# Shaping a nanobody against a bacterial peptidase

The target is a peptidase from Gammaproteobacteria.

Target sequence: MFKGWRYVYFTALWLAVAGQAAAHDLSHDEALKLHKKGKILSSQTFIDHALERHPKARLLELELEKKHHRYIYEVELLTVHGQVRELKFDASSGELLEDEEDD

Starting nanobody, numbered sequentially along its chain: QVQLVESGGGLVQPGGSLRLSCAASGITGDIRRMGWYRQAPGKQRELVARSYIDGVIKYADSVKGRFTISRDNDKSTVYLQMNSLKPEDTAVYYCNIKVATGGPFFVRSSWGQGTQVTVSS

Predicted structure:
């Protein structure tokens, strides 16, 4: 009575549903394409803005997300005080949305 | 393409210890960040521990001094050593990694399916 195909089917179904998340991260190449099309500002724009708010901080990582119909740049910094900050920007307008300790 | 498999969860008494493992496969870039998050029923997912490639480590205040994040690069595996476990540590624990996708800091996230940890008498 043990056909392994049935168990594989259940597992595959769950994985397929999980792969359609409402928000997803974009690759560096996708970000460059969006910038060339004029859909978003350059990643350097947001790095510069983040470092202006947190002088002498060190860049840890950069991530571009698509949520609904918006592109969000997330910039993570290590401040001189040892705090990790996460800044979020609207990638199209340049507007700062959040500047919080990254918990 | 990237797949994360958590293991090591289970039922343990208060004061006990568990070691969670997260085995990664399908990675094509540097892992720039690795972390453990947890979610108790009815609550939002919260950070437990996070480690960056440059050596920065962050722990949630509630676990600091009790939990230790580590990695084995040869095995592409992330660990969470959990000591002095308390009932409030009961949750599903999720592994998360961020992998470089171009440029030196640009990343993409991957998540595991989670492993249950239950701390009860």
């Amino acid at each position: 009575m043990f056909k392994g195909w049935r168990y594989v089917y259940f597992t595959a179904l769950w994985l397929a549903v999980a792969g359609q998340a409402a928000a997803h991260d974009l690759s560096h190449d996708e970000a460059l394409k969006l910038h060339k099309k004029g859909k978003i500002l350059s990643s350097q724009t947001f790095i510069d803005h983040a470092l202006e708010r947190h002088p002498k901080a060190r860049l840890l990582e950069l991530e571009l997300e698509k949520k609904h119909h918006r592109y969000i740049y997330e910039v993570e910094l290590l401040t001189v005080h040892g705090q990790v900050r996460e800044l979020k920007f609207d990638a199209s307008s340049g507007e700062l949305l959040e500047d919080e300790e990254d918990d | 393409q990237v797949q994360l498999v958590e293991s090591g969860g289970g039922l343990v008494q208060p004061g006990g210890s568990l070691r969670l493992s997260c085995a990664a496969s399908g990675i094509t870039g540097d892992i720039r960040r690795m972390g453990w998050y947890r979610q108790a029923p009815g609550k939002q997912r919260e950070l437990v521990a996070r480690s960056y490639i440059d050596g920065v480590i962050k722990y949630a205040d509630s676990v600091k001094g009790r939990f230790t994040i580590s990695r084995d690069n040869d095995k592409s595996t992330v660990y969470l050593q959990m000591n002095s476990l308390k009932p409030e540590d009961t949750a599903v624990y999720y592994c998360n990694i961020k992998v470089a996708t171009g440029g030196p800091f640009f990343v993409r996230s991957s998540w595991g399916q989670g492993t249950q940890v239950t701390v009860s008498s």

All structures and binding effects described here are computed, and none has been measured.

## CDR3 beside the target's His28 and Asp25

What does Gly103Gln do in the binder's CDR3 loop? It scores above the starting nanobody and becomes the working design. Glycine's backbone hydrogen bond to the target's His28 gives way to a glutamine resting against that histidine. This packing seems worth the trade, even though binder Arg32 also loses its hydrogen bond to the backbone of target Leu60.

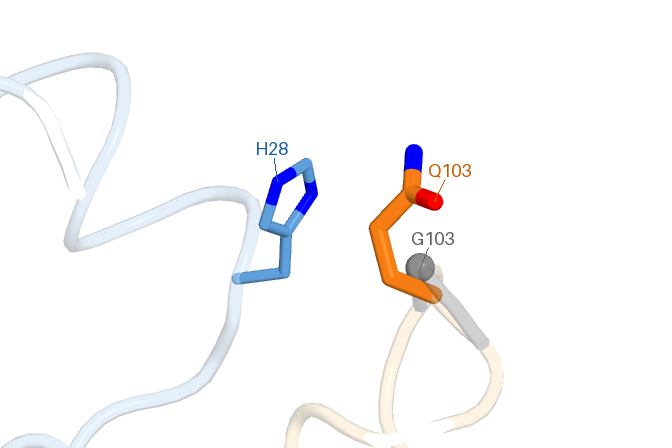
Gly103Gln beside target His28, with the old residue in gray, the new one in orange and the target's residues in blue. Here and below, any dashes link polar atoms that lie close in one sampled model; a bond that most other predictions lack is treated as absent in the text.

How does Gln103Leu compare? The predicted effect is about neutral, so glutamine stays. Leucine also lies against target His28, while binder Thr101 gains a backbone hydrogen bond to that residue. Covering the histidine probably matters more than having an amide.

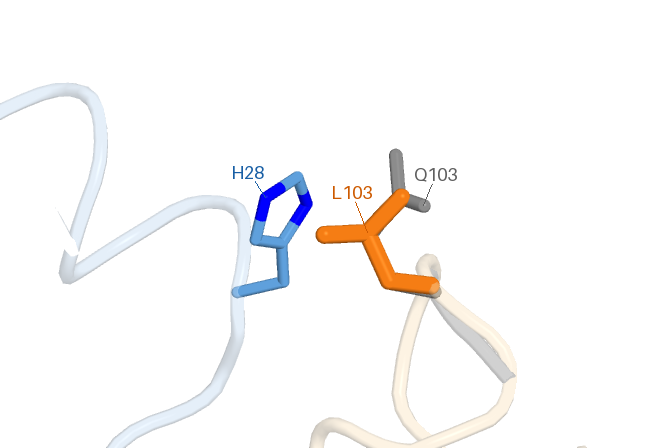
Gln103Leu next to target His28.

What follows from Ser109Gly, farther along the loop? The predicted effect is positive, and the mutation is kept. Serine's backbone hydrogen bonds to target Asp25 and Glu63, whereas glycine retains only the Asp25 bond. The contacts alone do not explain the gain.

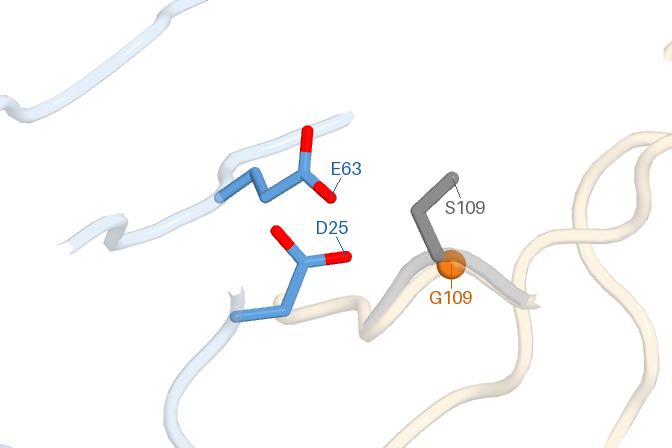
Ser109Gly with target Asp25 and Glu63.

## The target's acidic strand and its surroundings

What happens with Val107Ile, which adds one carbon? This step scores far below the working design. Valine sits against target Glu61 and Glu63 and pairs its backbone with that of Leu62, but the isoleucine variant cannot be placed reliably. The space over this strand may be too tight for a larger side chain.

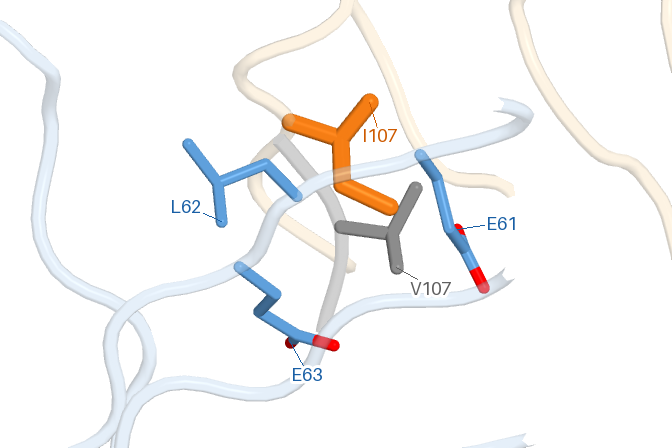
Val107Ile at target Glu61, Leu62 and Glu63.

How do Arg50His in CDR2 and Lys98Asp in CDR3 fare together? Their predicted effect is strongly negative. Arg50 forms a salt bridge with target Asp102, and Lys98 with target Glu61 and Glu63; with both replaced, no dependable complex emerges. Removing positive charges and setting an acid beside acids is a plausible cause, though the two mutations cannot be separated.

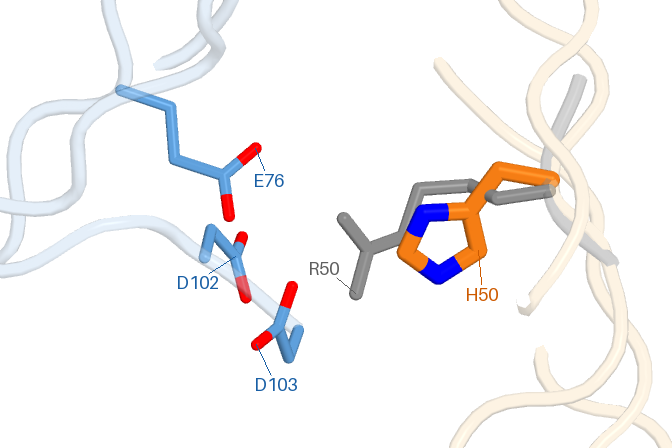
Arg50His, laid onto the earlier design's pose, near target Glu76, Asp102 and Asp103.

What if Gln103Gly restores the original residue? It scores below the working design. Glycine only grazes target His28, and binder Lys58 loses a hydrogen bond to the backbone of target Asp102. Together with the glutamine and leucine results, this suggests that position 103 benefits from a side chain that reaches the histidine.

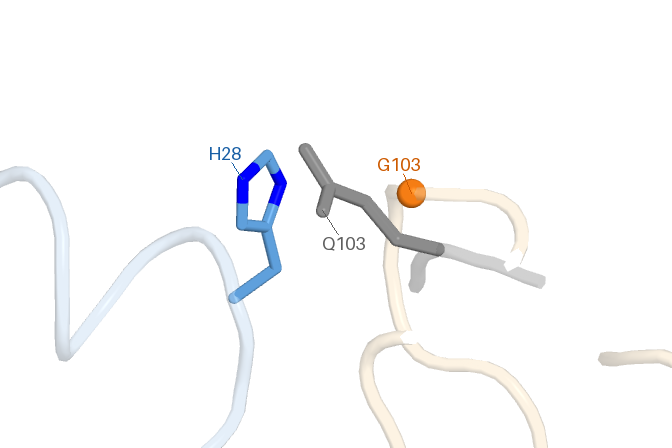
Gln103Gly beside target His28.

What does Lys98Phe do by itself? The variant scores far below the working design. Lysine lies along target Glu61 and pairs its charge with Glu61 and Glu63, whereas phenylalanine leaves the binding arrangement uncertain. A neutral ring cannot make those salt bridges, so charge is probably important here, although shape may contribute too.

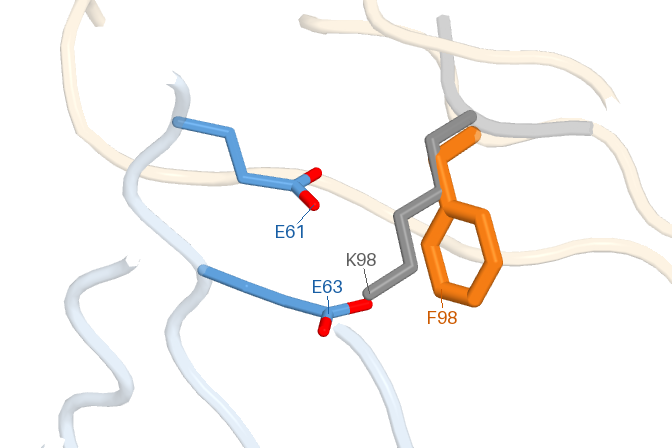
Lys98Phe, laid onto the earlier design's pose, with target Glu61 and Glu63.

## The binder's aromatic residues and their neighbors

What comes of combining Asp54Gly with Phe105Ala? The predicted effect is large and negative. Position 54 loses its salt bridge to target Arg58 and finds no lasting partner. Ala105 still touches target Leu59 and keeps the backbone bond to Leu62, while binder Tyr52 gains packing against target Glu76. The lost bridge, a more flexible CDR2 or the smaller hydrophobic surface at 105 could each be responsible.

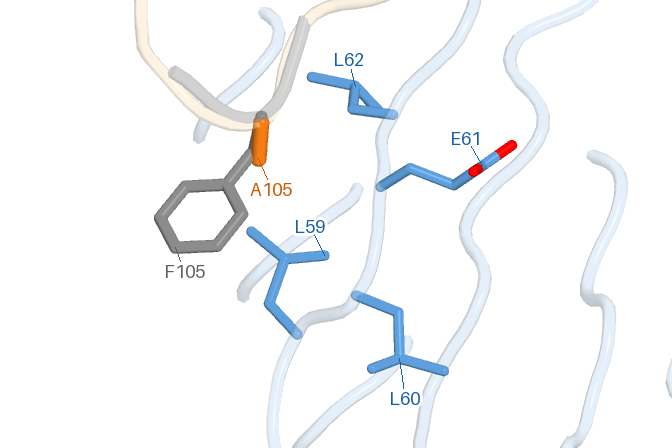
Phe105Ala along target Leu59, Leu60, Glu61 and Leu62.

And Gly102Asn with Phe106Ala? This pair scores far below the working design. Gly102 merely brushes target His28, but Phe106 nestles among target Ser27, His28, Ala31, Leu62, Leu64 and Tyr73. The variant has no trustworthy placement. Emptying that pocket seems the likelier cause, though the asparagine may also disturb the loop.

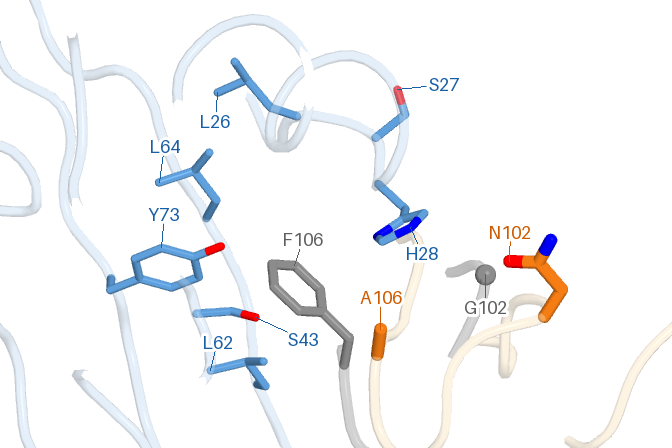
Phe106Ala and Gly102Asn among target residues including Ser27, His28, Leu62, Leu64 and Tyr73.

Where do Tyr52Trp and Val107Ser lead? Their joint predicted effect is strongly negative. Tyr52 rests on target Leu60 and hydrogen bonds to Glu76, and Val107 covers the target's acidic strand; after the mutations, the nanobody's position is unresolved. Tryptophan may be too bulky, serine too small and polar, or both.

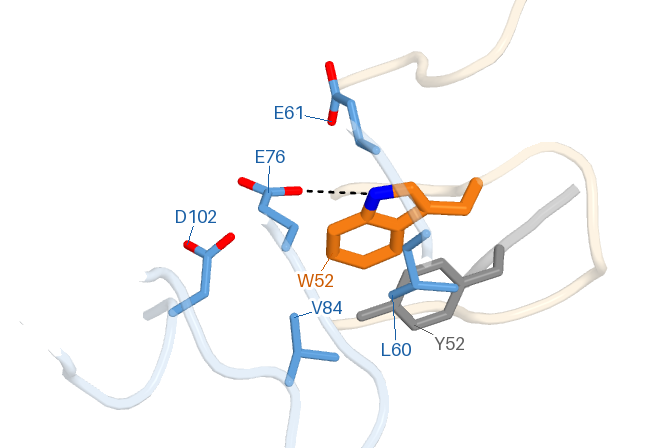
Tyr52Trp with target Leu60, Glu61, Glu76, Val84 and Asp102.

What about Tyr52Phe, which removes only the hydroxyl? It scores above the working design and is carried forward. The hydrogen bond to target Glu76 disappears, as does binder Arg33's salt bridge to that residue, but the ring now meets target Glu61 and Val84 as well as Leu60. This partly hydrophobic patch appears to reward broader packing more than the polar link.

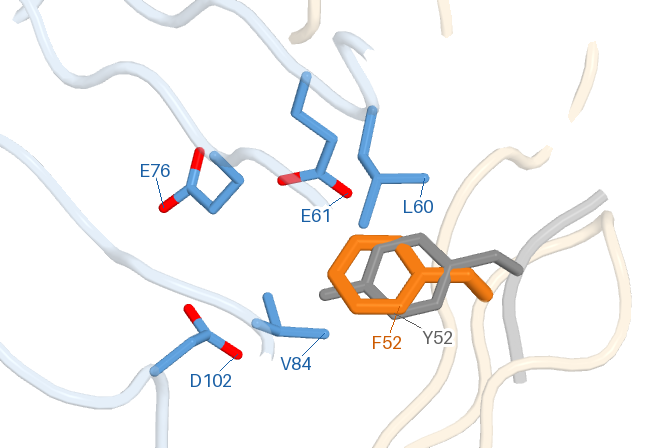
Tyr52Phe with target Leu60, Glu61, Glu76, Val84 and Asp102.

How do two conservative mutations, Asp54Glu and Thr101Ser, play out? The predicted effect is positive, and both join the working design. Position 54 trades its salt bridge with target Arg58 for packing against Leu60. Thr101 leans on target Ser27 and hydrogen bonds to the His28 backbone, whereas serine scarcely reaches either. Binder Arg32 also regains its bond to the backbone of target Leu60. The gain may arise around that leucine, but neither mutation can be credited alone.

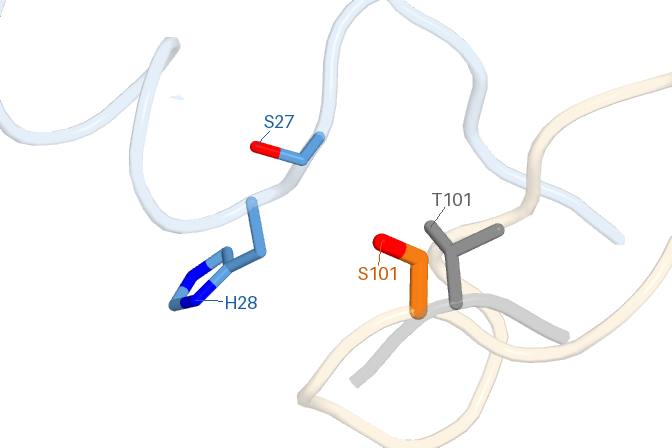
Thr101Ser beside target Ser27 and His28.

What changes when Phe106Leu swaps a ring for a branched chain? The step scores below the working design. Leucine keeps target His28 and Leu62 and picks up Glu63, but lets go of Ser27, Ala31 and Tyr73. Binder Lys98 also stops packing against target Glu61. The pocket seems better filled by the broad aromatic ring.

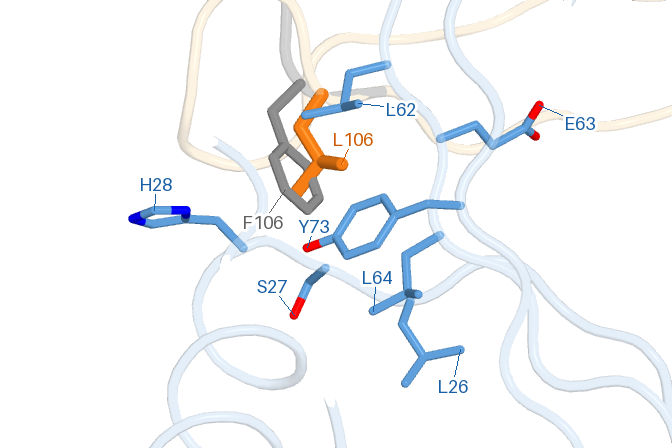
Phe106Leu among target residues including Ser27, His28, Leu62, Glu63 and Tyr73.

How does the design respond to Ser101Asn? It scores about level, so serine remains. Asparagine settles against target Ser27, which serine only skims, while binder Lys98 loses its packing against target Glu61. These small shifts may offset each other.

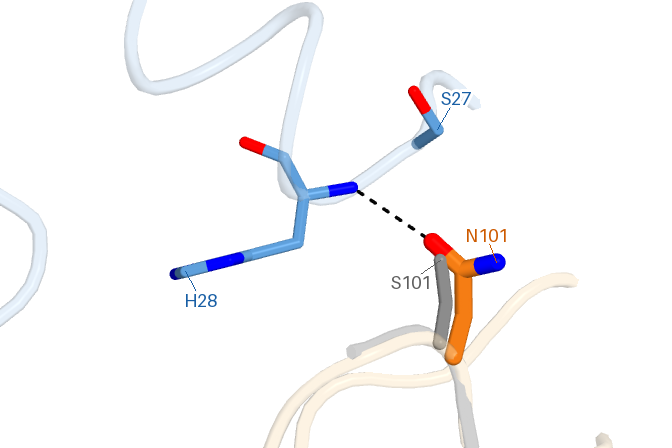
Ser101Asn next to target Ser27 and His28.

What does the added hydroxyl of Phe105Tyr bring? The predicted effect is roughly neutral, and phenylalanine is retained. Either residue lies against target Leu59 and Leu60 and pairs its backbone with Leu62. The hydroxyl finds no evident partner. Target Glu61 loses its salt bridge with binder Arg33 and its packing with binder Lys98, at no apparent net cost.

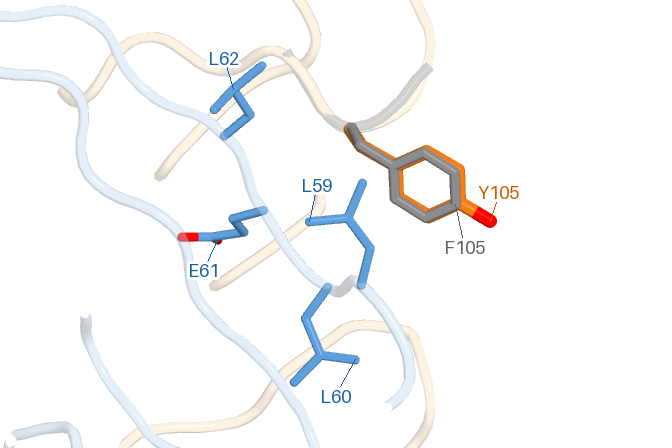
Phe105Tyr along target Leu59, Leu60, Glu61 and Leu62.

## Charges around the target's Glu61

What is the result of Arg33Asn in CDR1? It scores far below the working design. A hydrogen bond and packing replace the salt bridge to target Glu61. Binder Arg50 gains bridges to target Glu61 and Glu76, while binder Phe52 and Lys98 lose packing against Glu76 and Glu61, respectively. Because the previous step loses the Arg33 bridge without penalty, the cost may lie in removing the positive charge altogether or in this wider rearrangement.

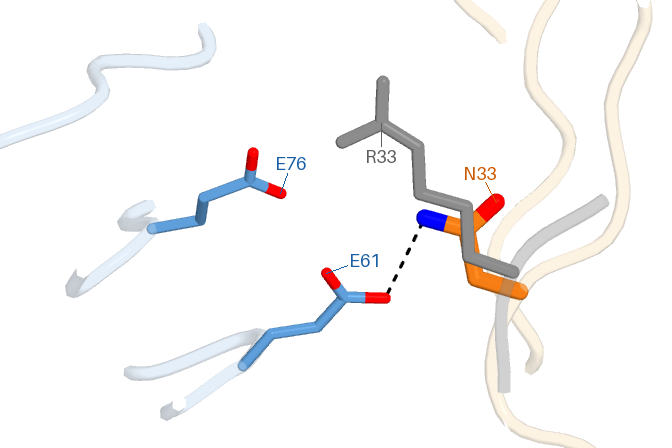
Arg33Asn with target Glu61 and Glu76.

What happens when Val107Arg brings a positive charge to the acidic strand? The predicted effect is strongly negative. Valine's fit against target Glu61 and Glu63, with its backbone bond to Leu62, gives way to a complex that cannot be modelled with confidence. As with isoleucine, size may be the obstacle, whatever attraction the charge offers.

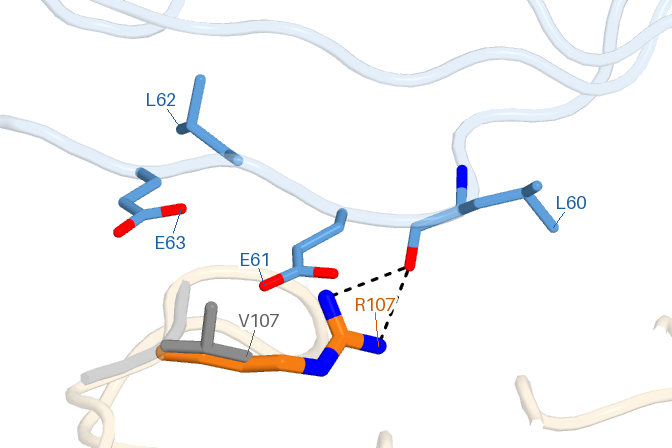
Val107Arg at target Leu60, Glu61, Leu62 and Glu63.

How do Val107Lys and Arg108Lys behave as a pair? They score far below the working design. There, Val107 sits on the strand while Arg108 stretches along target Asp25, Leu26 and Ser27 and hydrogen bonds to the Asp25 backbone. The double variant finds no convincing position. Earlier steps cast suspicion on losing Val107, but the effect of Arg108Lys alone is unknown.

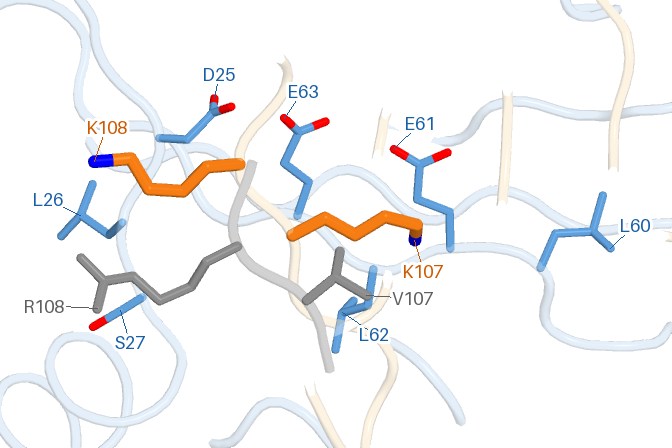
Val107Lys and Arg108Lys with target Asp25 through Ser27 and Leu60 through Glu63.

## The whole interface

The best design carries Tyr52Phe, Asp54Glu, Thr101Ser, Gly103Gln and Ser109Gly. It scores far above the starting nanobody, and its interface is predicted with confidence.

Final sequence: QVQLVESGGGLVQPGGSLRLSCAASGITGDIRRMGWYRQAPGKQRELVARSFIEGVIKYADSVKGRFTISRDNDKSTVYLQMNSLKPEDTAVYYCNIKVASGQPFFVRGSWGQGTQVTVSS

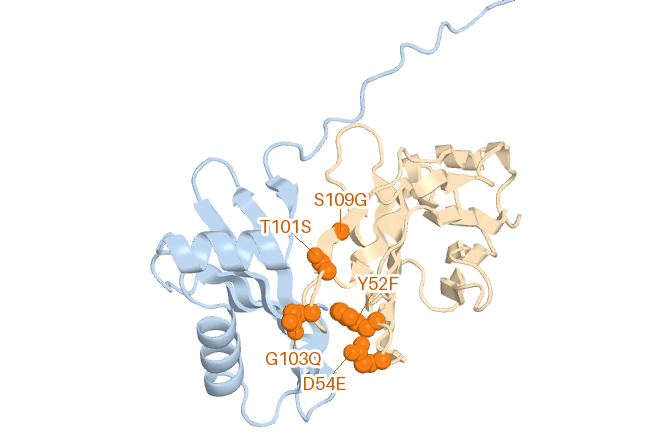
The whole final complex, with the target in pale blue, the binder in pale orange and side chains that differ from the start as orange spheres.

The predictions favor a CDR3 that pairs its backbone with target Leu62 through positions 105 and 107. They prefer compact valine at 107 and phenylalanine at 106, in the pocket by target His28 and Tyr73, and accept phenylalanine or tyrosine at 105. They also favor keeping binder Arg33 and Lys98 positive opposite target Glu61 and Glu63.

Around this core, the favored binder has phenylalanine at 52 over target Leu60 and Val84, glutamine or leucine at 103, glycine at 109, and Glu54 together with Ser101. The predictions argue against shrinking Phe106, neutralizing Arg33 or Lys98, and enlarging Val107, even with a charge that complements the target.